Editing an antibody Fv against a bacterial carboxymuconolactone decarboxylase-like domain-containing protein

Target sequence: MARIPLIEQRNQVEPGGEAAFDLIAESRGKVLGPFAALLHSPELAGRTAHLGAYIRFESGLSGEIRELAILTVARQMDCRYEWAMHVPLARKAGVREEAIIAIRAHRAPAGLTDDEAQIVGYVSQLLASHRVDEETYRALEARLGLRALVELTATAGYYGMIACTLNAFDVMPGPADERLPV

Starting antibody: VH: EVQLVESGGGLVKPGGSLRLSCAASGFLFEYYPMNWVRQAPGKGLEWVSSIRVFDGSTYYPDSLKGRFTISRDSAKNSLYLQMNSLRADDTAVYYCARVRQVETDQLILAPKYWGQGTLVTVSS VL: QPVLTQPPSVSGAPGQRITISCTGSSSILGADNFVHWYQQLPGTAPKLLIYGNDKRPSGVPDRFSGSKSGTSASLAITGLQAEDEADYYCQSSHGKYGLIQTFGTGTKVTVL

This is the structural model for those sequences.
Amino acid sequence: MARIPLIEQRNQVEPGGEAAFDLIAESRGKVLGPFAALLHSPELAGRTAHLGAYIRFESGLSGEIRELAILTVARQMDCRYEWAMHVPLARKAGVREEAIIAIRAHRAPAGLTDDEAQIVGYVSQLLASHRVDEETYRALEARLGLRALVELTATAGYYGMIACTLNAFDVMPGPADERLPV
Amino acid sequence: EVQLVESGGGLVKPGGSLRLSCAASGFLFEYYPMNWVRQAPGKGLEWVSSIRVFDGSTYYPDSLKGRFTISRDSAKNSLYLQMNSLRADDTAVYYCARVRQVETDQLILAPKYWGQGTLVTVSS
Amino acid sequence: QPVLTQPPSVSGAPGQRITISCTGSSSILGADNFVHWYQQLPGTAPKLLIYGNDKRPSGVPDRFSGSKSGTSASLAITGLQAEDEADYYCQSSHGKYGLIQTFGTGTKVTVL
Repeated sequence: MARIPLIEQRNQVEPGGEAAFDLIAESRGKVLGPFAALLHSPELAGRTAHLGAYIRFESGLSGEIRELAILTVARQMDCRYEWAMHVPLARKAGVREEAIIAIRAHRAPAGLTDDEAQIVGYVSQLLASHRVDEETYRALEARLGLRALVELTATAGYYGMIACTLNAFDVMPGPADERLPV
Repeated sequence: EVQLVESGGGLVKPGGSLRLSCAASGFLFEYYPMNWVRQAPGKGLEWVSSIRVFDGSTYYPDSLKGRFTISRDSAKNSLYLQMNSLRADDTAVYYCARVRQVETDQLILAPKYWGQGTLVTVSS
Repeated sequence: QPVLTQPPSVSGAPGQRITISCTGSSSILGADNFVHWYQQLPGTAPKLLIYGNDKRPSGVPDRFSGSKSGTSASLAITGLQAEDEADYYCQSSHGKYGLIQTFGTGTKVTVL
């Protein structure tokens, strides 16, 4: 049970917040998860959804790299909801099952290819020690180029914020969803 | 409710210029791609221009590039179409359209909300 | 200019099923492109019937359906009714961000 009421219907949003609700509902079909919490602040929710659409659909990152980063954030933040929602998306984007298992179990870099370990290592260092070492930084800048590296970094920060929202308000996945042991 | 109201149509001589406006309300204007679509009398629908939300990049069919310019002013909730070097075959009703955005595994962008249109007649 | 070709007209009796084809090159009707369908009554703006190849907006009757295969898309109307008499357009969204559009040549549907 979440700590706050979740805004999942248009009539639950504060007066004047209807356009932000409609933006999210129209694009996603329904309002769930982090946006159901964020819609207590409708302008914030709209801006968050707008940035998220860029990250998910318009950045230069491949789907595989994006989903590896998101799963790493979810694992590092112990965010069960984010994990559950993104495991199926990661599989569809071509993330290897062995990589998902390794991230879930805190075994990275064991079980990862070198390319996967670069992404997971970059995001893990950023979130855990708040700095990325020179070797990892230079390898990813060379591989991705500067624009995509900035977008990778922003993706980690964005899903970190989403994870904070989900965790702070106890937004939990359904019983049939992918599990993340904490 | 989503509302789009076009204005600025009228009679103009060949070679002339005209600027169309589209006043938008009922939605967060800056968060949606916008389009112009035209329809010559008795003819089909023809795409004129799109503007991307994230970087403001603009798109045109090759036949209109260099003559038509889409722009927007989010402070005024308004979309514009500047039309230069007009020709008789530019005579049409011009529609402003807002996209329905649907997020699945991919982003689906389909023009759904349309204004009433404004008539442009290019005639000597 | 890319072209999406539709039959100029299609007719059917009330209650029948009709289909409207939409064909084009792989550059505009390839696997990564979405097709949308519009109904246009005389003197009105187009109404979205089908988006994303086969998805129906709220309020559109389930007797309208869309499909896409290869470089061909199709709109089907089952249980044809008098109010379905209108012009119908397919539209491709294509290009990197789906912001380049091509409308079909249009089909007049007549209910006999």

The site lies on the target's helices, taking in a stretch from Ala19 to Arg28, another from Gly46 to Glu58, and Lys92. Antibody residues carry the label VH or VL, and numbering runs sequentially along each chain. All structures and binding outcomes here are computed, and none has been tested by experiment. Each mutant is built from and compared with the reference, the best design up to that point.

1. Problem: VH Thr58 in CDR-H2 has no stable contact with the target, while VH Arg100 in CDR-H3 rests against target Glu26. What do VH Thr58→Ser and Arg100→Ile do to binding? Solution: Predicted binding is enhanced, and both edits enter the reference. VH Ser58 makes no lasting contact either, and VH Ile100 only grazes target Glu26. VH Leu28 picks up target Leu23, while VH Tyr113 loses its hydrogen bond to target Glu26. These contacts do not explain the gain, and neither edit can be credited alone.

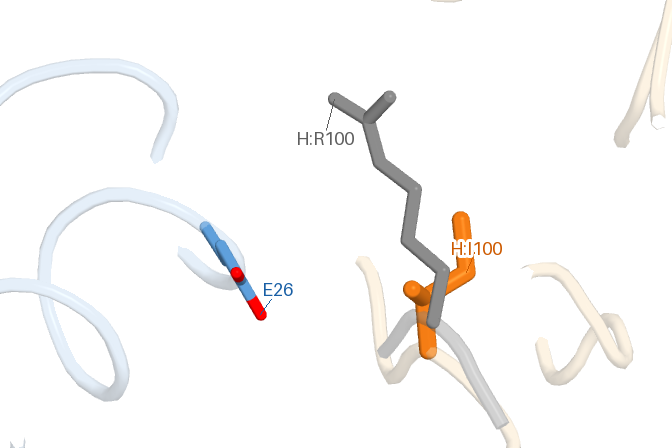
VH Arg100→Ile beside target Glu26, with the old side chain gray, the new one orange and the target blue. These views use one predicted model apiece and draw its polar contacts as dashes; the description keeps to bonds found in a majority of the models.

2. Problem: In CDR-H3, VH Val99 has no regular target partner, and VH Gln101 just brushes target Glu26 and Ser27. Are VH Val99→Ile and Gln101→Arg good or bad for binding? Solution: Good, by prediction, and this mutant becomes the reference. VH Arg101 forms a salt bridge with target Glu58, VH Ile99 finds no partner, and VH Leu28 lets go of target Leu23. The new charge pair is a plausible reason, though this mutant cannot separate the two edits.

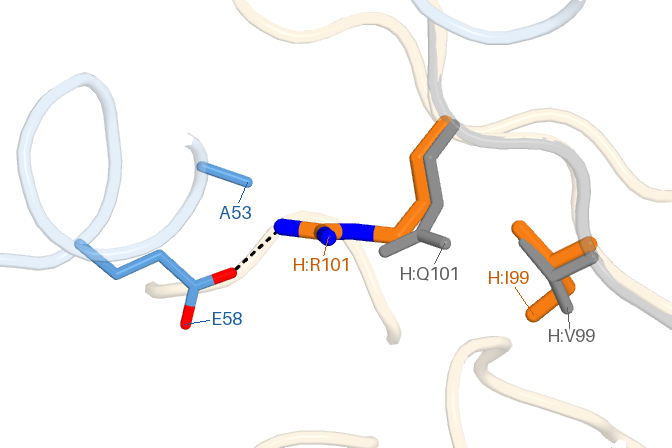
VH Gln101→Arg and Val99→Ile, with target Ala53 and Glu58.

3. Problem: VH Tyr31 in CDR-H1 lies against target Leu23, Gly46 and His50. VH Glu103 in CDR-H3 forms salt bridges with target Arg28 and Arg56, touches Ser27 and Phe57, and shares a backbone hydrogen bond with Ser27. Which way does affinity move with VH Tyr31→Leu and Glu103→Ser? Solution: Sharply downward in the model, so the reference stands. VH Leu31 misses target Gly46. VH Ser103 hydrogen-bonds to target Ser27 and still meets Phe57, but the salt bridges vanish. Lost charge pairing and a smaller side chain at VH 31 may both contribute, and new contacts from VH Thr104, Leu107 and Tyr113 apparently fail to compensate.

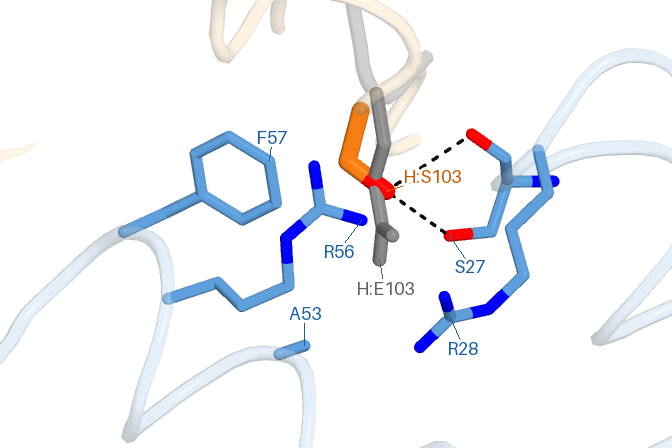
VH Glu103→Ser, with target Ser27, Arg28, Arg56 and Phe57.

4. Problem: VH Glu103 pairs its negative charge with target Arg28 and Arg56. Will VH Glu103→Arg let the antibody engage the target more strongly? Solution: No, it is predicted to engage less strongly, and the edit is dropped. VH Arg103 keeps the backbone bond to target Ser27 and lies against Ser27, Arg28, Arg56 and Phe57. It therefore seems to fit, but a positive charge beside two arginines probably turns attraction into repulsion.

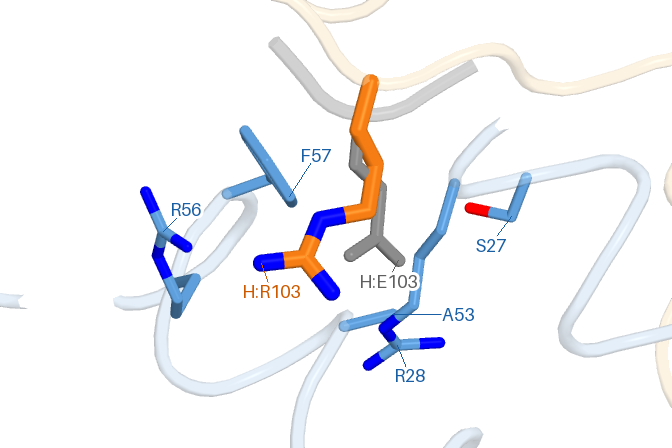
VH Glu103→Arg, with target Ser27, Arg28, Arg56 and Phe57.

5. Problem: VH Phe54 in CDR-H2 nestles against target His50, Ala53, Tyr54 and Glu58. Does the VH Phe54→Tyr mutant hold on more tightly? Solution: Seemingly yes, in the model, and it becomes the reference. VH Tyr54 hydrogen-bonds to the backbone of target His50 and Tyr54 and keeps the ring's contacts except Ala53. VH Glu103 also settles against target Arg28. The added hydroxyl likely helps by meeting polar backbone groups while preserving most of the aromatic fit.

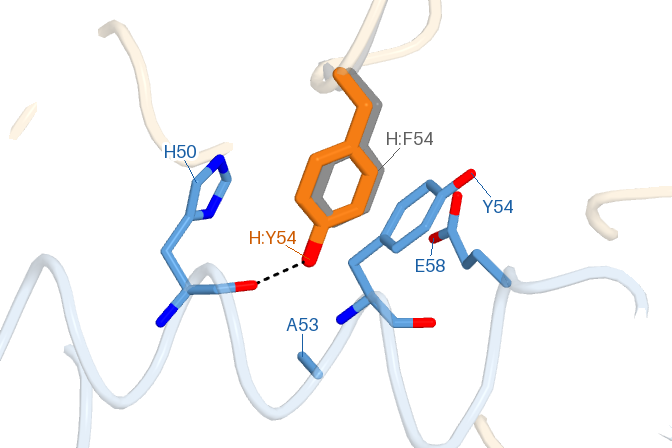
VH Phe54→Tyr, with target His50, Ala53, Tyr54 and Glu58.

6. Problem: In the current reference, VH Ile100 leans on target Glu26, and VH Leu107, also in CDR-H3, on target Phe57. What is the consequence of VH Ile100→Val and Leu107→Trp? Solution: Computed binding is reduced, and neither edit is kept. VH Val100 still touches target Glu26. VH Trp107 reaches target Ala53 as well as Phe57 and hydrogen-bonds to Glu58, while VH Arg101 gains a backbone hydrogen bond to target Ser27. The added contacts leave the decline unexplained, and either edit could be responsible.

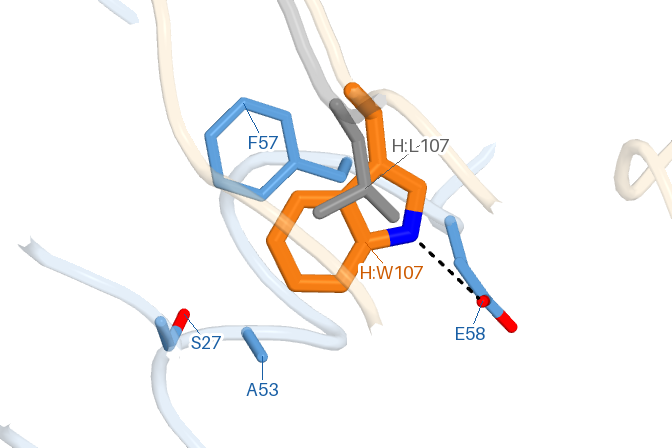
VH Leu107→Trp, with target Ser27, Ala53, Phe57 and Glu58.

7. Problem: VH Tyr54 bonds to the backbone of target His50 and Tyr54, and VH Ile100 touches target Glu26. Are VH Tyr54→Phe and Ile100→Pro good or bad for binding? Solution: Very bad, by prediction, so the reference stays. VH Phe54 regains target Ala53 but gives up the hydrogen bonds, and VH Pro100 has no stable contact. VH Arg101 loses its bridge to target Glu58, and VH Glu103 trades its backbone pairing with target Ser27 for a different hydrogen bond. Undoing the tyrosine edit probably explains part of the drop, and proline's constrained backbone may also distort CDR-H3.

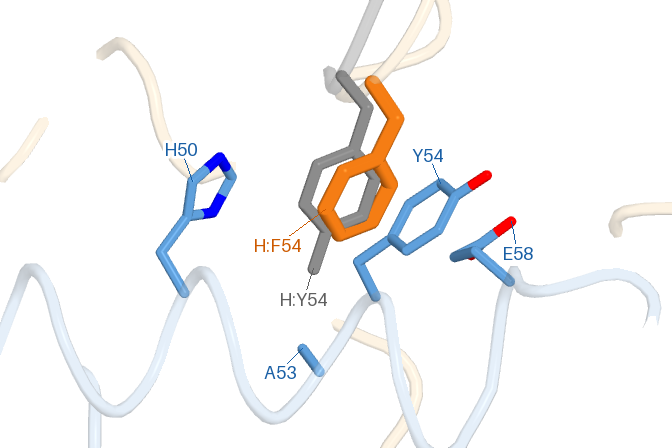
VH Tyr54→Phe, with target His50, Ala53, Tyr54 and Glu58.

8. Problem: VH Asp105 in CDR-H3 touches target Lys92 and forms a salt bridge with it. Where does affinity go with VH Asp105→Pro? Solution: Predicted affinity stays about level, and the reference is unchanged. VH Pro105 meets target Lys92 without the charge pair, and VL Tyr97 in CDR-L3 loses contact with target Glu58. This salt bridge seems to add little, perhaps because water serves both charges nearly as well.

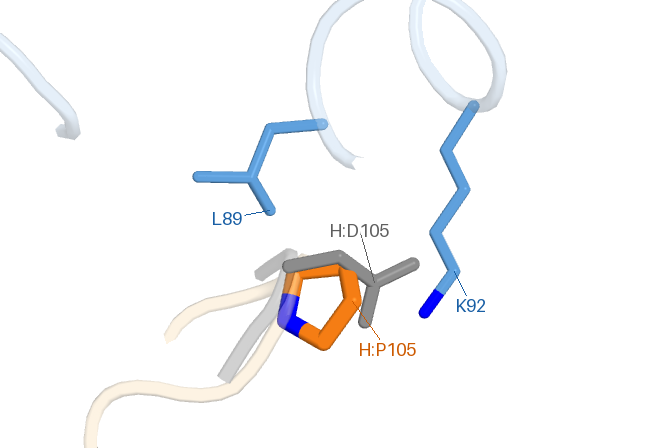
VH Asp105→Pro, with target Leu89 and Lys92.

9. Problem: VH Glu103 bridges target Arg28 and Arg56 while touching Ser27 and Phe57. Will VH Glu103→Asn make the antibody bind more strongly? Solution: No, modelled binding weakens, and glutamate stays. VH Asn103 keeps the contacts with target Ser27 and Phe57, and both it and VH Thr104 gain backbone hydrogen bonds to target Arg56, but the salt bridges are gone. Together with the arginine result, this suggests that the position needs a negative charge, which a neutral amide cannot supply.

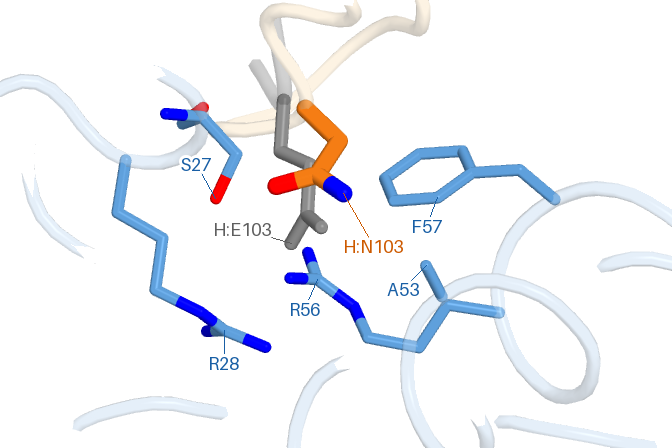
VH Glu103→Asn, with target Ser27, Arg28, Arg56 and Phe57.

10. Problem: VH Arg101 forms a salt bridge with target Glu58. Does the VH Arg101→Gly mutant hold on more tightly? Solution: Seemingly not; its predicted grip loosens greatly, and it is set aside. VH Gly101 only skims target Glu26 and Ser27. VH Leu28 regains target Leu23, and VH Tyr32 hydrogen-bonds to target Glu26. The missing bridge likely outweighs both gains, and glycine may also make the loop too flexible.

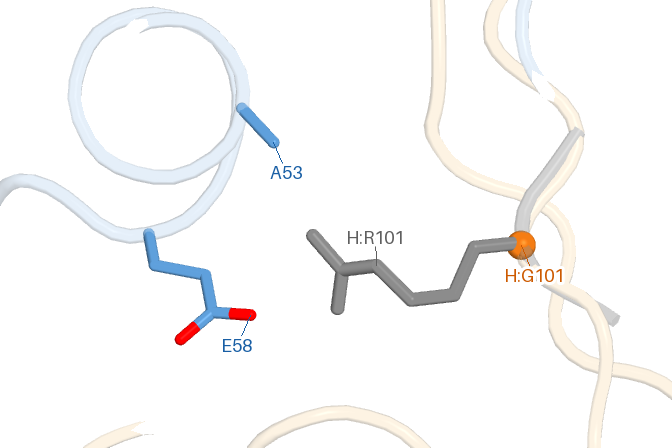
VH Arg101→Gly, with target Ala53 and Glu58.

11. Problem: The reference still pairs VH Arg101 with target Glu58. What does VH Arg101→Ser do to binding? Solution: Predicted binding is reduced, so arginine remains. VH Ser101 makes only glancing contact with target Glu26 and Ser27. Both replacements lose the salt bridge and both fare worse, which supports a long, positive side chain here. Serine's smaller penalty may reflect a less flexible backbone than glycine's.

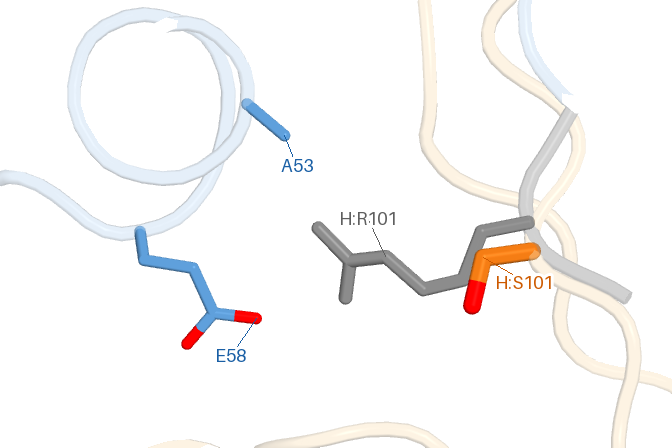
VH Arg101→Ser, with target Ala53 and Glu58.

12. Problem: VH Asp105 pairs with target Lys92, and VH Leu107 rests on target Phe57. Are VH Asp105→Gln and Leu107→Gln good or bad for binding? Solution: Neither, as computed, and the reference holds. VH Gln105 touches target Lys92 without a salt bridge. VH Gln107 stays on target Phe57 and adds a hydrogen bond to Glu58. Both positions may tolerate glutamine, although opposing effects could also cancel.

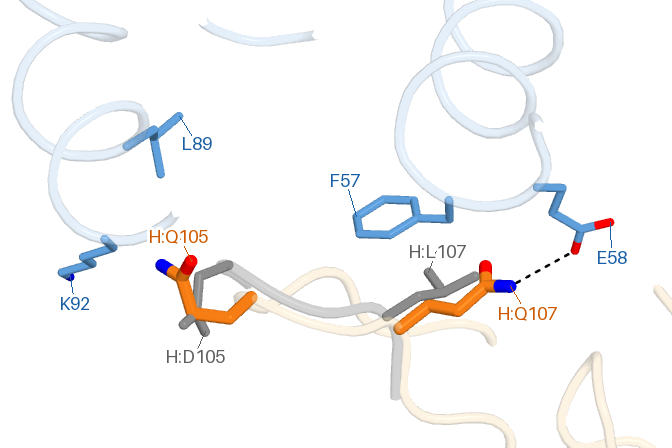
VH Asp105→Gln and Leu107→Gln, with target Phe57, Glu58, Leu89 and Lys92.

13. Problem: VH Tyr32 in CDR-H1 sits against target Leu23, and VH Tyr113 at the end of CDR-H3 lightly brushes target Glu26. Which way does affinity move with VH Tyr32→Asn and Tyr113→Pro? Solution: Steeply downward, by prediction, and both edits are discarded. The model cannot place this antibody reliably, so there are no new contacts to interpret. Removing a ring from a hydrophobic contact or straining the loop's base with proline could each do harm, but both ideas are conjecture.

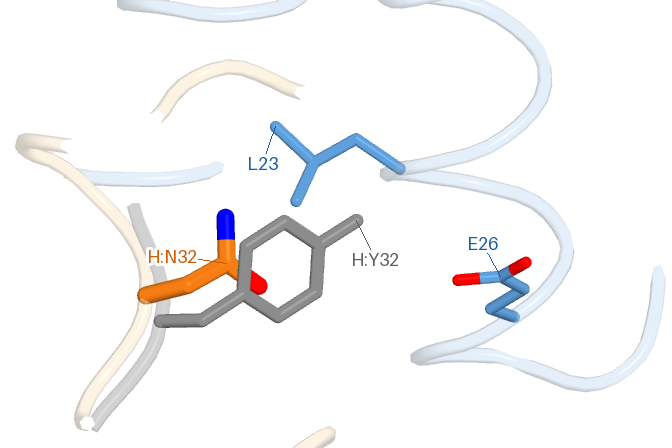
VH Tyr32→Asn, with target Leu23 and Glu26.

14. Problem: VH Arg98 in CDR-H3 forms a salt bridge with target Glu26, and VH Leu107 contacts target Phe57. Will VH Arg98→Tyr and Leu107→Tyr strengthen the interaction? Solution: No, it is expected to be much weaker, and the reference stays. VH Tyr98 has no lasting contact, while VH Tyr107 touches target Phe57 and hydrogen-bonds to Glu58. VH Lys112 and Tyr113 take up target Glu26, but VH Arg101 loses its bridge to target Glu58. Losing the bridges from both arginines is a likely cause, though the blame cannot be divided between the edits.

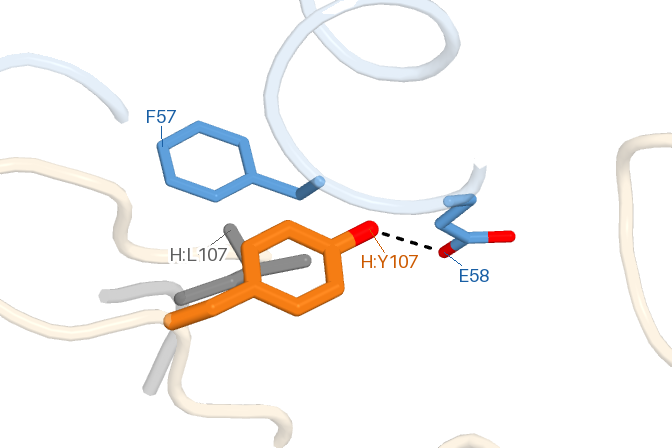
VH Leu107→Tyr, with target Phe57 and Glu58.

The best design overall is mutant 5, predicted to bind far better than the start and modelled with a confident interface. It carries VH Phe54→Tyr, Thr58→Ser, Val99→Ile, Arg100→Ile and Gln101→Arg.

Final antibody: VH: EVQLVESGGGLVKPGGSLRLSCAASGFLFEYYPMNWVRQAPGKGLEWVSSIRVYDGSSYYPDSLKGRFTISRDSAKNSLYLQMNSLRADDTAVYYCARIIRVETDQLILAPKYWGQGTLVTVSS VL: QPVLTQPPSVSGAPGQRITISCTGSSSILGADNFVHWYQQLPGTAPKLLIYGNDKRPSGVPDRFSGSKSGTSASLAITGLQAEDEADYYCQSSHGKYGLIQTFGTGTKVTVL

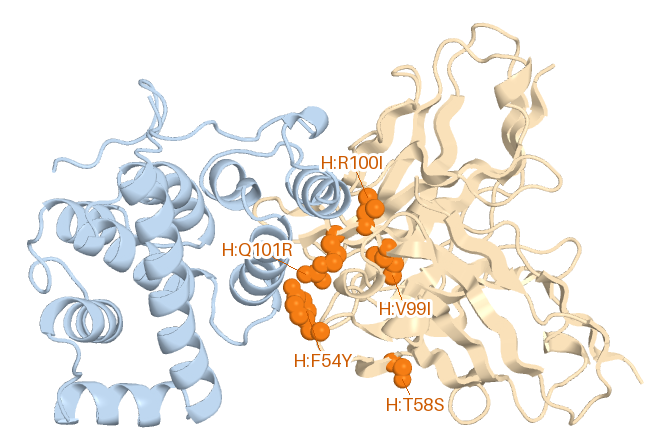
The final complex, with the target pale blue, the antibody pale orange and the side chains that differ from the start as orange spheres.

What does this target want? The predictions favor matched charges in CDR-H3, with glutamate at VH 103 facing target Arg28 and Arg56 and arginine at VH 101 facing target Glu58. They also favor tyrosine at VH 54, which combines aromatic contact with hydrogen bonds to the target's backbone. Single edits support all three choices.

Paired edits give less certain support for keeping VH Arg98 against target Glu26 and the rings of VH Tyr31 and Tyr32 against target Leu23. VH 105 appears not to need its charge. The predictions weigh against neutral or positive residues at VH 103 and small ones at VH 101. More tentatively, since each came with another edit, they also discourage proline at VH 100 or 113 and large aromatics at VH 107.